Binder design review: LafU

The target is the putative truncated flagellar export/assembly protein LafU, from Enterobacterales.

Target sequence: MAVPEETEKKARDVNEKTALLKKKSATELGELATSINTIARDAHMEANLEMEIVPQGLRVLIKDDQNRNMFERGSAKIMPFFKTLLVELAPVFDSLDNKIIITGHTDAMAYKNNIYNNWNLSGDRALSARRVLEEAGMPEDKVMQVSAMADQMLLDSKNPQSAGNRRIEIMVLTKSASDTLYQYFGQHGDKVVQPLVQKLDKQQVLSQRTR

Starting binder sequence: MTKTKTLKMVHYDRKGNKLLSAEIEMEEDDDGDVEFSVRFNPDPNADVDEDDLILATYTLVMQIKSQ

Predicted starting complex, target first:
């Protein structure tokens, strides 16, 4: 039984459209990074900003420095300069179809209050940043997840109380990454995890099943 | 000798109410084989669905691999 030429041409056309969409998405992330960098420079926060393009999208870290805190000490109340930055970022995120994840991180300063700790602080700070973005016009459905990490992921583990460990992370997912997440994790979670491991440049095998 | 890493994450809804916490444990044995296990602790006052668990797992894996 021969495969019809019309079916083969249709399959080739779908592959070409998929490649064009991935190229367009990568170009959009580069333009996004440029726009964010310009906004941060104009706000005199370029030194507080760190960005990295990863296979899953664009990771944007906005950090305290030695001179300025983004939030009041021990609080999720946003300082005016950080609020201004987030207000300027909101239309940039609104202009894209990409979904985002917002994560809060603290330094390793020990909170002695069992009622309000670094888990609460990092979570409340991430929620405060989301609220400012939404009030500034970012659609509510843009954010897939808001998370707290406390002090588990220090950027500078040699200086665990340093300002740079206190940060808000915004991960802008590629359209492909967000679609793959829902498709694979909904039915085949180990298949999504396994390909991510295989892209690592290390001799690691990632799977709960012998693979 | 087994190498073990753990990472915990807490997810919140838009209003600041806790949805769930999740913890991933990564074990690497002497042969270089890696196993992941994820434990979920949904907040008893939250309506947590399967999509929330999937997102929590994905984010934990991304974060532990970025170490």
């Amino acid at each position: 039984m021969a495969v019809p030429e019309e079916t083969e041409k249709k399959a080739r056309d779908v592959n070409e459209k998929t490649a064009l969409l991935k190229k367009k998405s990568a170009t959009e992330l580069g333009e996004l990074a440029t726009s964010i960098n310009t906004i941060a420079r104009d706000a005199h926060m370029e030194a507080n900003l760190e960005m990295e393009i990863v296979p899953q999208g664009l990771r944007v870290l906005i950090k305290d420095d030695q001179n300025r805190n983004m939030f009041e000490r021990g609080s999720a109340k946003i300082m005016p300069f950080f609020k201004t930055l987030l207000v300027e970022l909101a239309p940039v995120f609104d202009s894209l179809d990409n979904k985002i994840i917002i994560t809060g991180h603290t330094d390793a300063m020990a909170y002695k209050n069992n009622i309000y700790n670094n888990w609460n602080l990092s979570g409340d700070r991430a929620l405060s940043a989301r609220r400012v973005l939404e009030e500034a016009g970012m659609p509510e459905d843009k954010v897939m997840q808001v998370s707290a990490m406390a002090d588990q992921m220090l950027l500078d583990s040699k200086n665990p109380q340093s300002a740079g460990n206190r940060r808000i992370e915004i991960m802008v997912l590629t359209k492909s990454a967000s679609d793959t997440l829902y498709q694979y994790f909904g039915q085949h979670g180990d298949k999504v995890v396994q390909p991510l491991v295989q892209k690592l440049d290390k001799q690691q095998v990632l799977s709960q099943r012998t693979r | 000798m087994t190498k073990t890493k753990t990472l915990k994450m807490v997810h919140y809804d838009r209003k600041g109410n806790k949805l769930l916490s999740a913890e991933i444990e990564m074990e690497e044995d002497d042969d270089g084989d890696v196993e992941f296990s994820v434990r979920f602790n949904p907040d008893p006052n939250a309506d947590v669905d399967e999509d929330d668990l999937i997102l929590a797992t994905y984010t934990l894996v991304m974060q532990i691999k970025s170490q």

Every structure here is computed, and every binding outcome is a prediction from a modeled interface, not a measurement.

1. The binder substitutions D33V+L55N are predicted to diminish binding relative to the starting design, which remains the parent sequence. In the binder's helix, N55 still meets target M144 but lacks the backbone hydrogen bond that L55 makes to target Q145. V33 gains a contact with target R211. A polar amide may suit the methionine less well than leucine does, though neither substitution is tested alone.

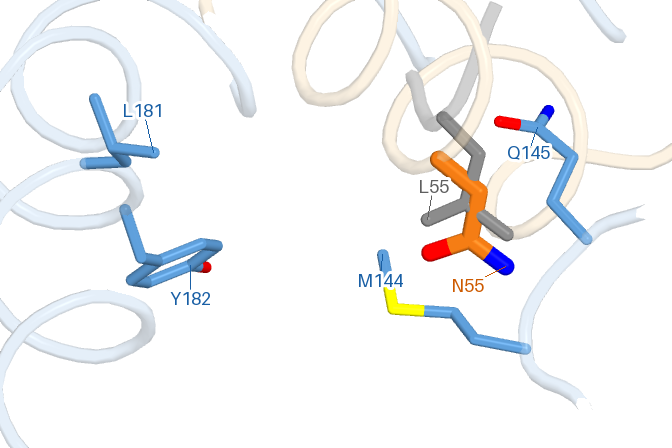
L55N near target M144, Q145 and L181, with the old side chain gray, the new one orange and target residues blue. In every panel, a dashed line is a polar contact in that particular model; only those that persist from model to model count as bonds in the text.

2. With V10P+D51V, predicted binding is far weaker, and the candidate is dropped. The model cannot place it reliably. In the parent, V10 on the first strand rests against target W119 and pairs backbones with target A148, while binder D51 has no stable contact. Proline lacks a backbone NH, so disrupted strand pairing is a likely cause.

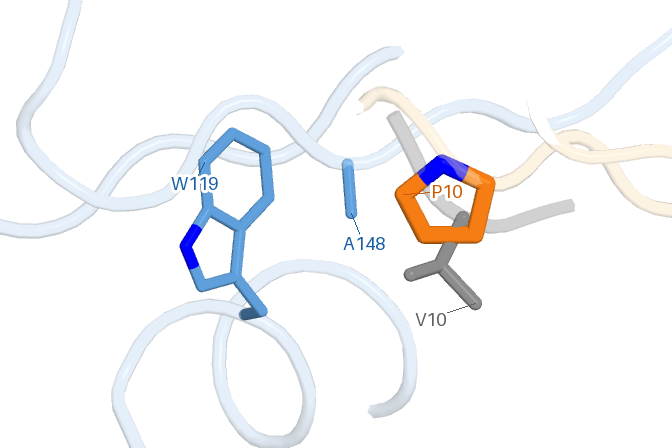
V10P with target W119 and A148.

3. E50Q+I54V+K65R leaves predicted binding about the same and is not kept. Shortening binder I54 removes its contact with target F185, while Q50 reaches target L200 and R65 grazes target Y184 as the binder resettles. These changes along the helix may offset one another.

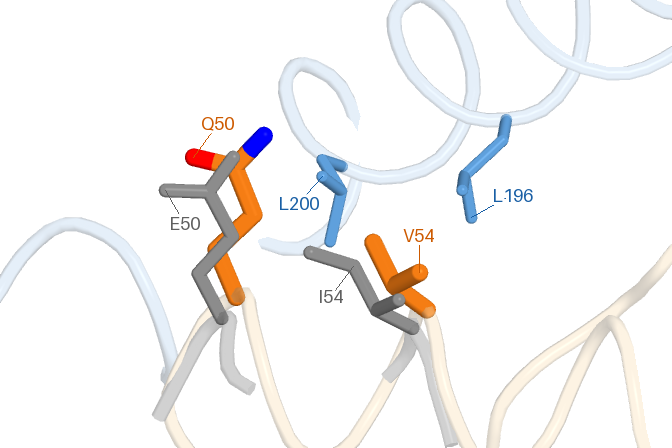
I54V and E50Q with target L196 and L200, the old binder overlaid on the new pose.

4. D49T+Y58F+Q63H is predicted to boost binding, and this candidate becomes the parent sequence. H63 retains the glutamine's contact with target M149, adds M153 and hydrogen bonds to E169, chemistry that suits a ring both flat and polar. F58 keeps target L181 but leaves F185, and T49 has no lasting partner. The binder also moves, pairing its V34 and F36 backbones with target T210 and Q208, so the gain cannot be assigned to one substitution.

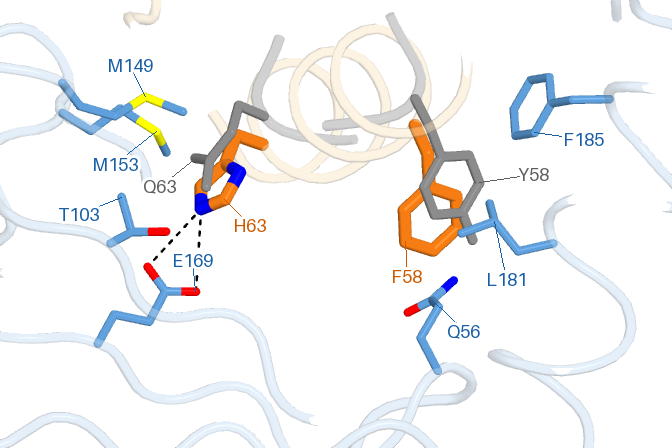
Y58F and Q63H among target M149, M153, E169, L181 and F185.

5. Predicted binding is weaker for R39E+L55K+F58W, so the parent stands. W58 reaches target F185 as well as L181, but K55 holds only target M144, losing leucine's contact with L181 and its backbone hydrogen bond to Q145. The pairing with target Q208 and T210 also disappears. As in candidate 1, a polar residue at binder position 55 may fit poorly.

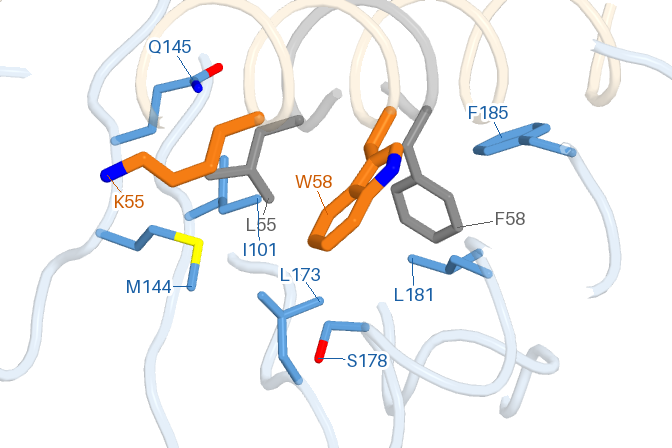
F58W and L55K near target M144, Q145, L181 and F185.

6. The D13M+D51L+F58L candidate is far less likely to bind, by the model, and is set aside. In the parent, D13 brushes target L127, D51 meets target Y182 and F58 lies against target L181. Losing the aromatic ring or the charges could matter, but without a dependable modeled complex the cause stays open.

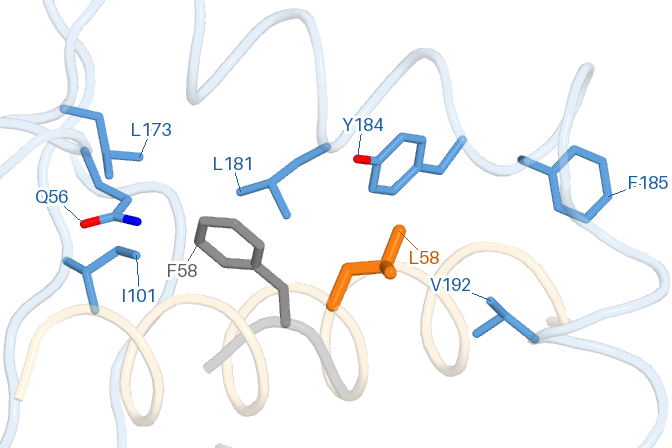
F58L with target I101, L173, L181 and F185.

7. G16D+D51R makes predicted binding stronger, and both substitutions are carried forward. Where the loop glycine only skims the target, D16 lies against L127 and forms salt bridges with R130 and R131, an acid matched to a basic patch. R51 trades the aspartate's contact with target Y182 for F185 and G189. In the adjusted pose, binder V48 also pairs backbones with target V193. Either site could supply the gain.

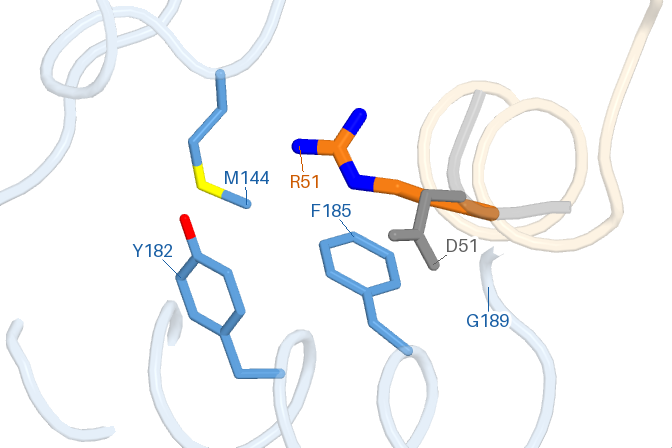
D51R beside target Y182, F185 and G189.

8. V10S+Y12F+F40L is predicted to diminish binding sharply and is discarded. S10 preserves the backbone pairing with target A148 but loses valine's packing against W119. F12 still covers target G123, L127 and V146, though its backbone hydrogen bond to Q145 is gone, and L40 makes only glancing contacts. The pairing with target V193 is also lost. Removing a nonpolar partner from the tryptophan is a plausible contributor.

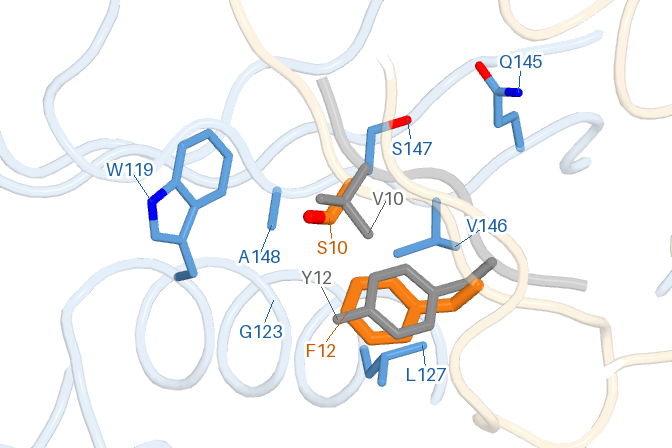
Y12F and V10S with target W119, G123, L127, V146 and A148.

9. For D16G+E50K+L55I, predicted binding is essentially unchanged, and the parent sequence is retained. G16 gives up the salt bridges to target R130 and R131, while K50 forms a new one with target D190, perhaps in compensation. I55 contacts target M144 and Q145 just as leucine does, suggesting that a similar hydrophobic side chain is acceptable there.

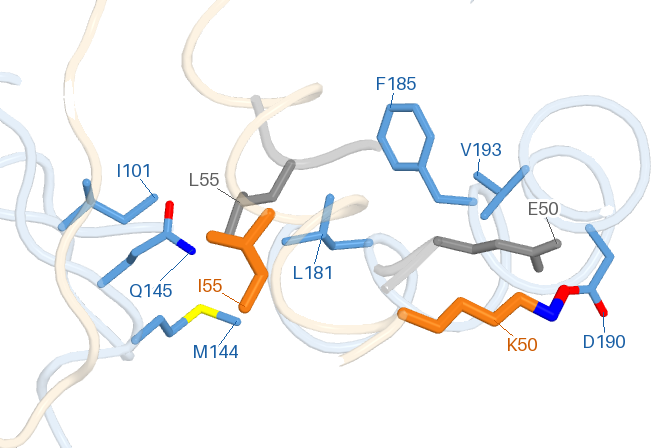
E50K and L55I near target M144, Q145, D190 and V193.

10. Predicted binding is much weaker with D16L+L55T, which is not adopted. No trustworthy placement emerges, so the explanation rests on the parent. Leucine cannot reproduce the salt bridges from D16 to the target arginines, and threonine offers target M144 less nonpolar surface. Since candidate 9 tolerates losing D16, the missing charge is probably not the whole cause.

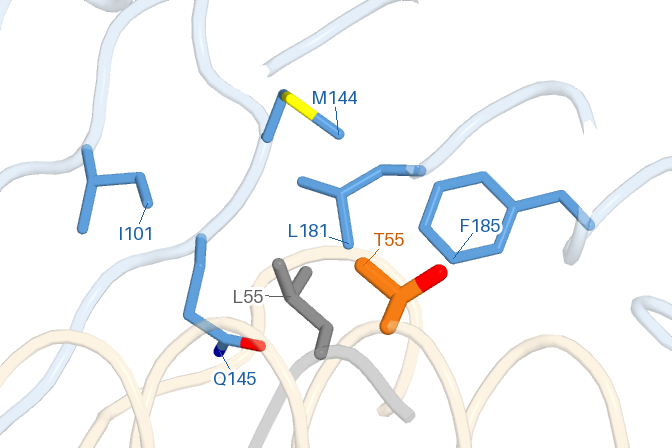
L55T with target M144, Q145 and L181, the candidate overlaid on the earlier design's pose.

11. L53F+I54L+Q67V yields a candidate that is less likely to bind, by the model, and the parent stays. F53 loses the contact L53 makes with target V193, and L54 keeps target F185 but not Y184. V67 meets target M153 as the glutamine does. The new shapes at binder positions 53 and 54 may seat the helix less well, consistent with the loss of nearby contacts to target G189.

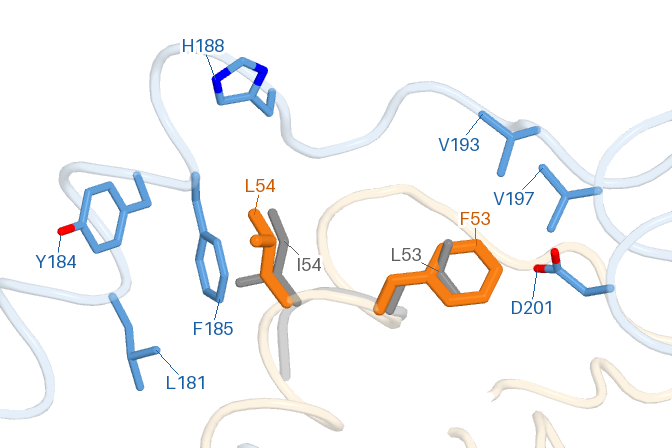
I54L and L53F among target Y184, F185, V193 and V197.

12. H11F+I54A+T59I is predicted to boost binding, giving a new parent sequence. F11 replaces histidine's hydrogen bond to target S147 with packing and stays against Q145. I59 settles against target I101 and Q145, where threonine makes only faint contact. A54 still reaches target F185, and binder L55 regains target L181. Fuller nonpolar packing may outweigh the hydrogen bonds lost to target S147, G189 and V193, although the substitutions' separate shares are unknown.

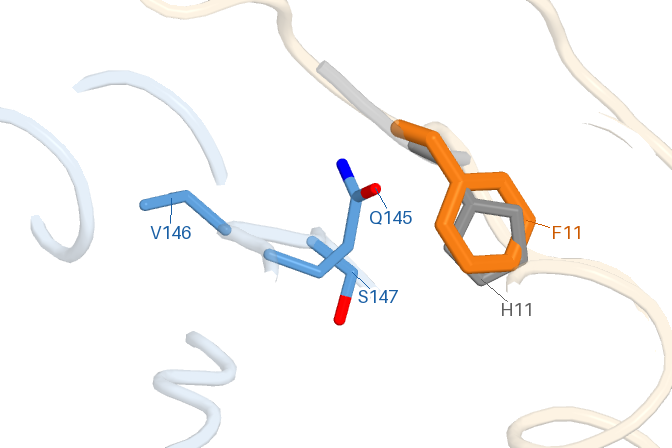
H11F alongside target Q145, V146 and S147.

13. D33N+R39E+E50L makes little difference to predicted binding and is not carried forward. Binder positions 33 and 39 have no persistent contacts before or after. Unlike the glutamate, which just grazes target Q194, L50 lies against target H188, G189 and V193 and pairs backbones with K191. The contacts do not explain why this brings no benefit.

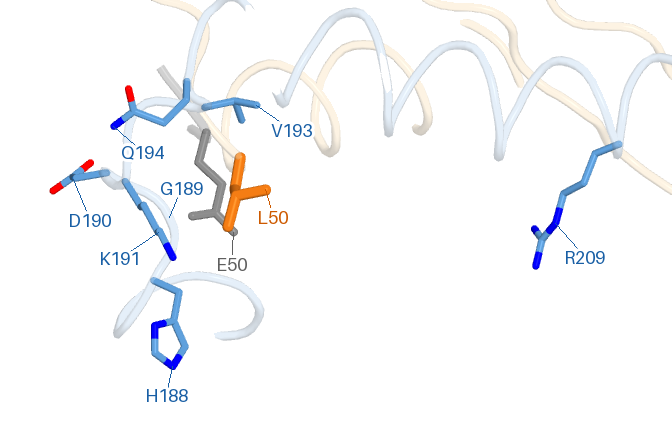
E50L near target H188, G189, K191 and V193.

14. With F11Y+Y12F+A54I, the candidate is about as likely to bind, by the model, and the parent is kept. Y11 holds target Q145 and S147, and I54 adds target V192 to its F185 contact. F12 preserves the packing against target G123 and L127 and the backbone bonds to Q145 and V146. The hydroxyl of binder Y12 thus looks dispensable, which points toward V10S in candidate 8 without proving it responsible.

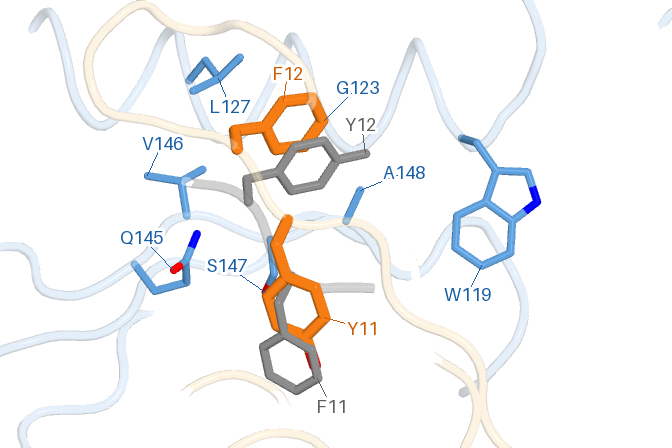
Y12F and F11Y with target G123, L127, Q145, V146 and S147.

15. Y12V+D13L+L53K is predicted to diminish binding greatly and is rejected. V12 maintains the backbone hydrogen bonds but no longer reaches target G123. L13 and K53 lose their predecessors' light contacts, and binder D16 loses its salt bridge to target R130. A helical glycine leaves room for a ring that valine probably cannot replace, and the change at binder position 13 may also disturb the loop carrying D16.

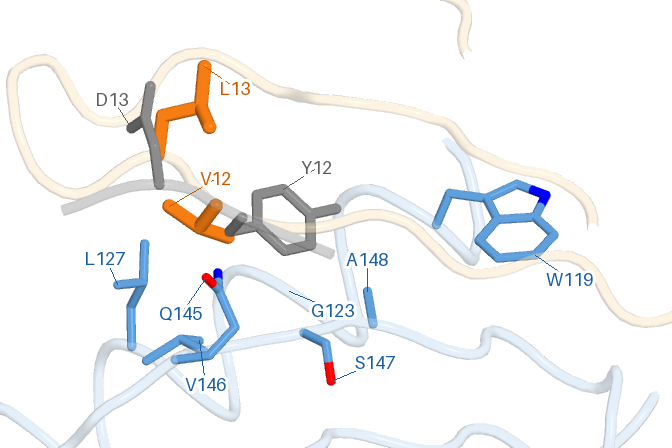
Y12V and D13L near target G123, L127 and V146.

16. F11S+F40G+L53Q gives weaker predicted binding, leaving the parent in place. S11 touches target Q145 but not S147, and neighboring binder Y12 loses its backbone bond to that glutamine. G40 exchanges packing against target L196 for a backbone hydrogen bond to Q203, and Q53 loses a slight contact with target V197. The loss of aromatic surface is a reasonable explanation.

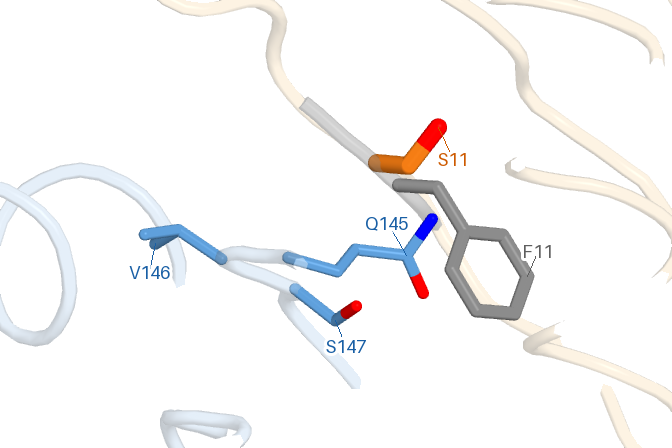
F11S beside target Q145, V146 and S147.

17. Predicted binding holds level with D33N+R39E, and neither substitution is kept. Both sit on the binder's third strand, and neither the old nor the new residues engage the target steadily, which probably explains why their charges matter little here.

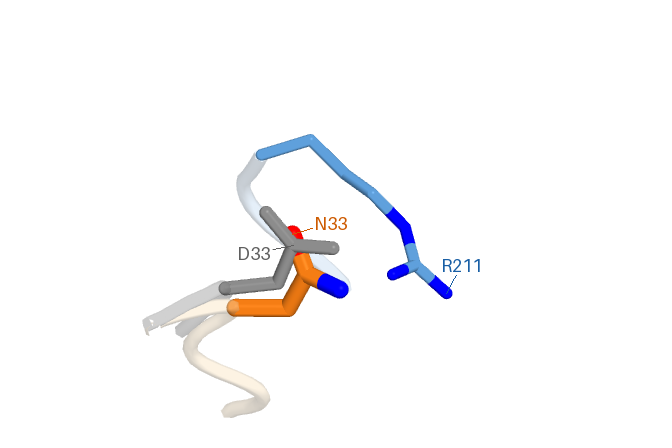
D33N with target R211.

18. V10I+E50L is predicted neither to boost nor to diminish binding appreciably, so the parent sequence is unchanged. I10 preserves both the packing against target W119 and the pairing with A148, as expected of another branched, strand-favoring residue. L50 adds backbone bonds to target G189 and K191, while binder L55 loses target L181. As in candidate 13, extra contact with this target loop brings no net gain.

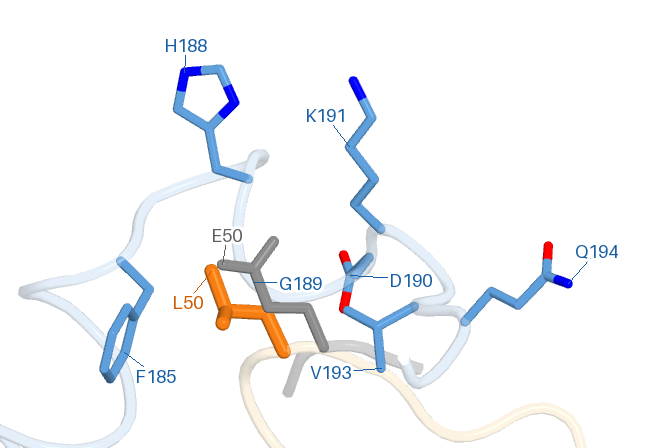
E50L among target F185, G189, K191 and V193.

The best design overall is candidate 12, whose predicted binding is far stronger than the starting design's and whose interface is modeled with confidence. It carries H11F+G16D+D49T+D51R+I54A+Y58F+T59I+Q63H.

Final binder sequence: MTKTKTLKMVFYDRKDNKLLSAEIEMEEDDDGDVEFSVRFNPDPNADVTERDLALATFILVMHIKSQ

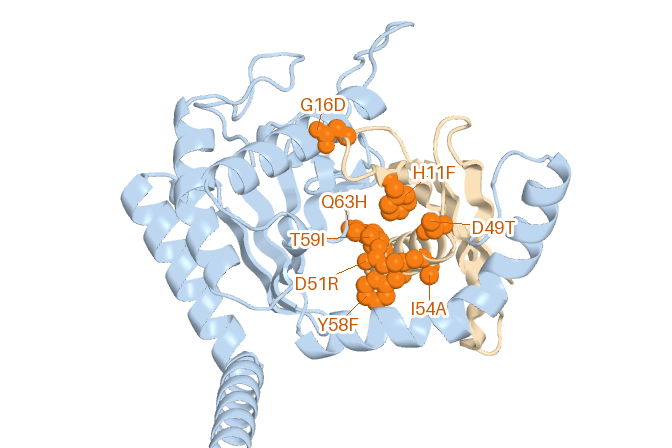
The whole final complex, with the target pale blue, the binder pale orange and side chains that differ from the start as orange spheres.

The predictions favor a binder whose first strand pairs with the backbone of target V146 and A148. Because substitutions come in groups, the side-chain preferences are inferences. Binder position 10 suits valine or isoleucine against target W119. Positions 11 and 12 suit phenylalanine or tyrosine, the former position lying over target Q145 and S147 and the latter against target G123 and L127. In the following loop, aspartate at 16 complements target R130 and R131, though it is not indispensable.

Along the binder's helix, the model favors leucine or isoleucine at 55 against target M144, phenylalanine at 58 against target L181, isoleucine at 59 against target I101, and histidine at 63 against target M149 and M153. Binder position 54 accepts alanine or isoleucine. Arginine at 51 accompanies a gain but is not among the final design's main contacts, and changes at 33, 39 and 50 show no benefit.

The predictions argue against proline or serine at binder position 10, small side chains at 11 or 12, and polar or charged ones at 55. Valine or leucine at 51, leucine or tryptophan at 58, and replacements of binder D13, F40 or L53 also deserve caution: they appear only in candidates with weaker predicted binding, though always beside other possible causes.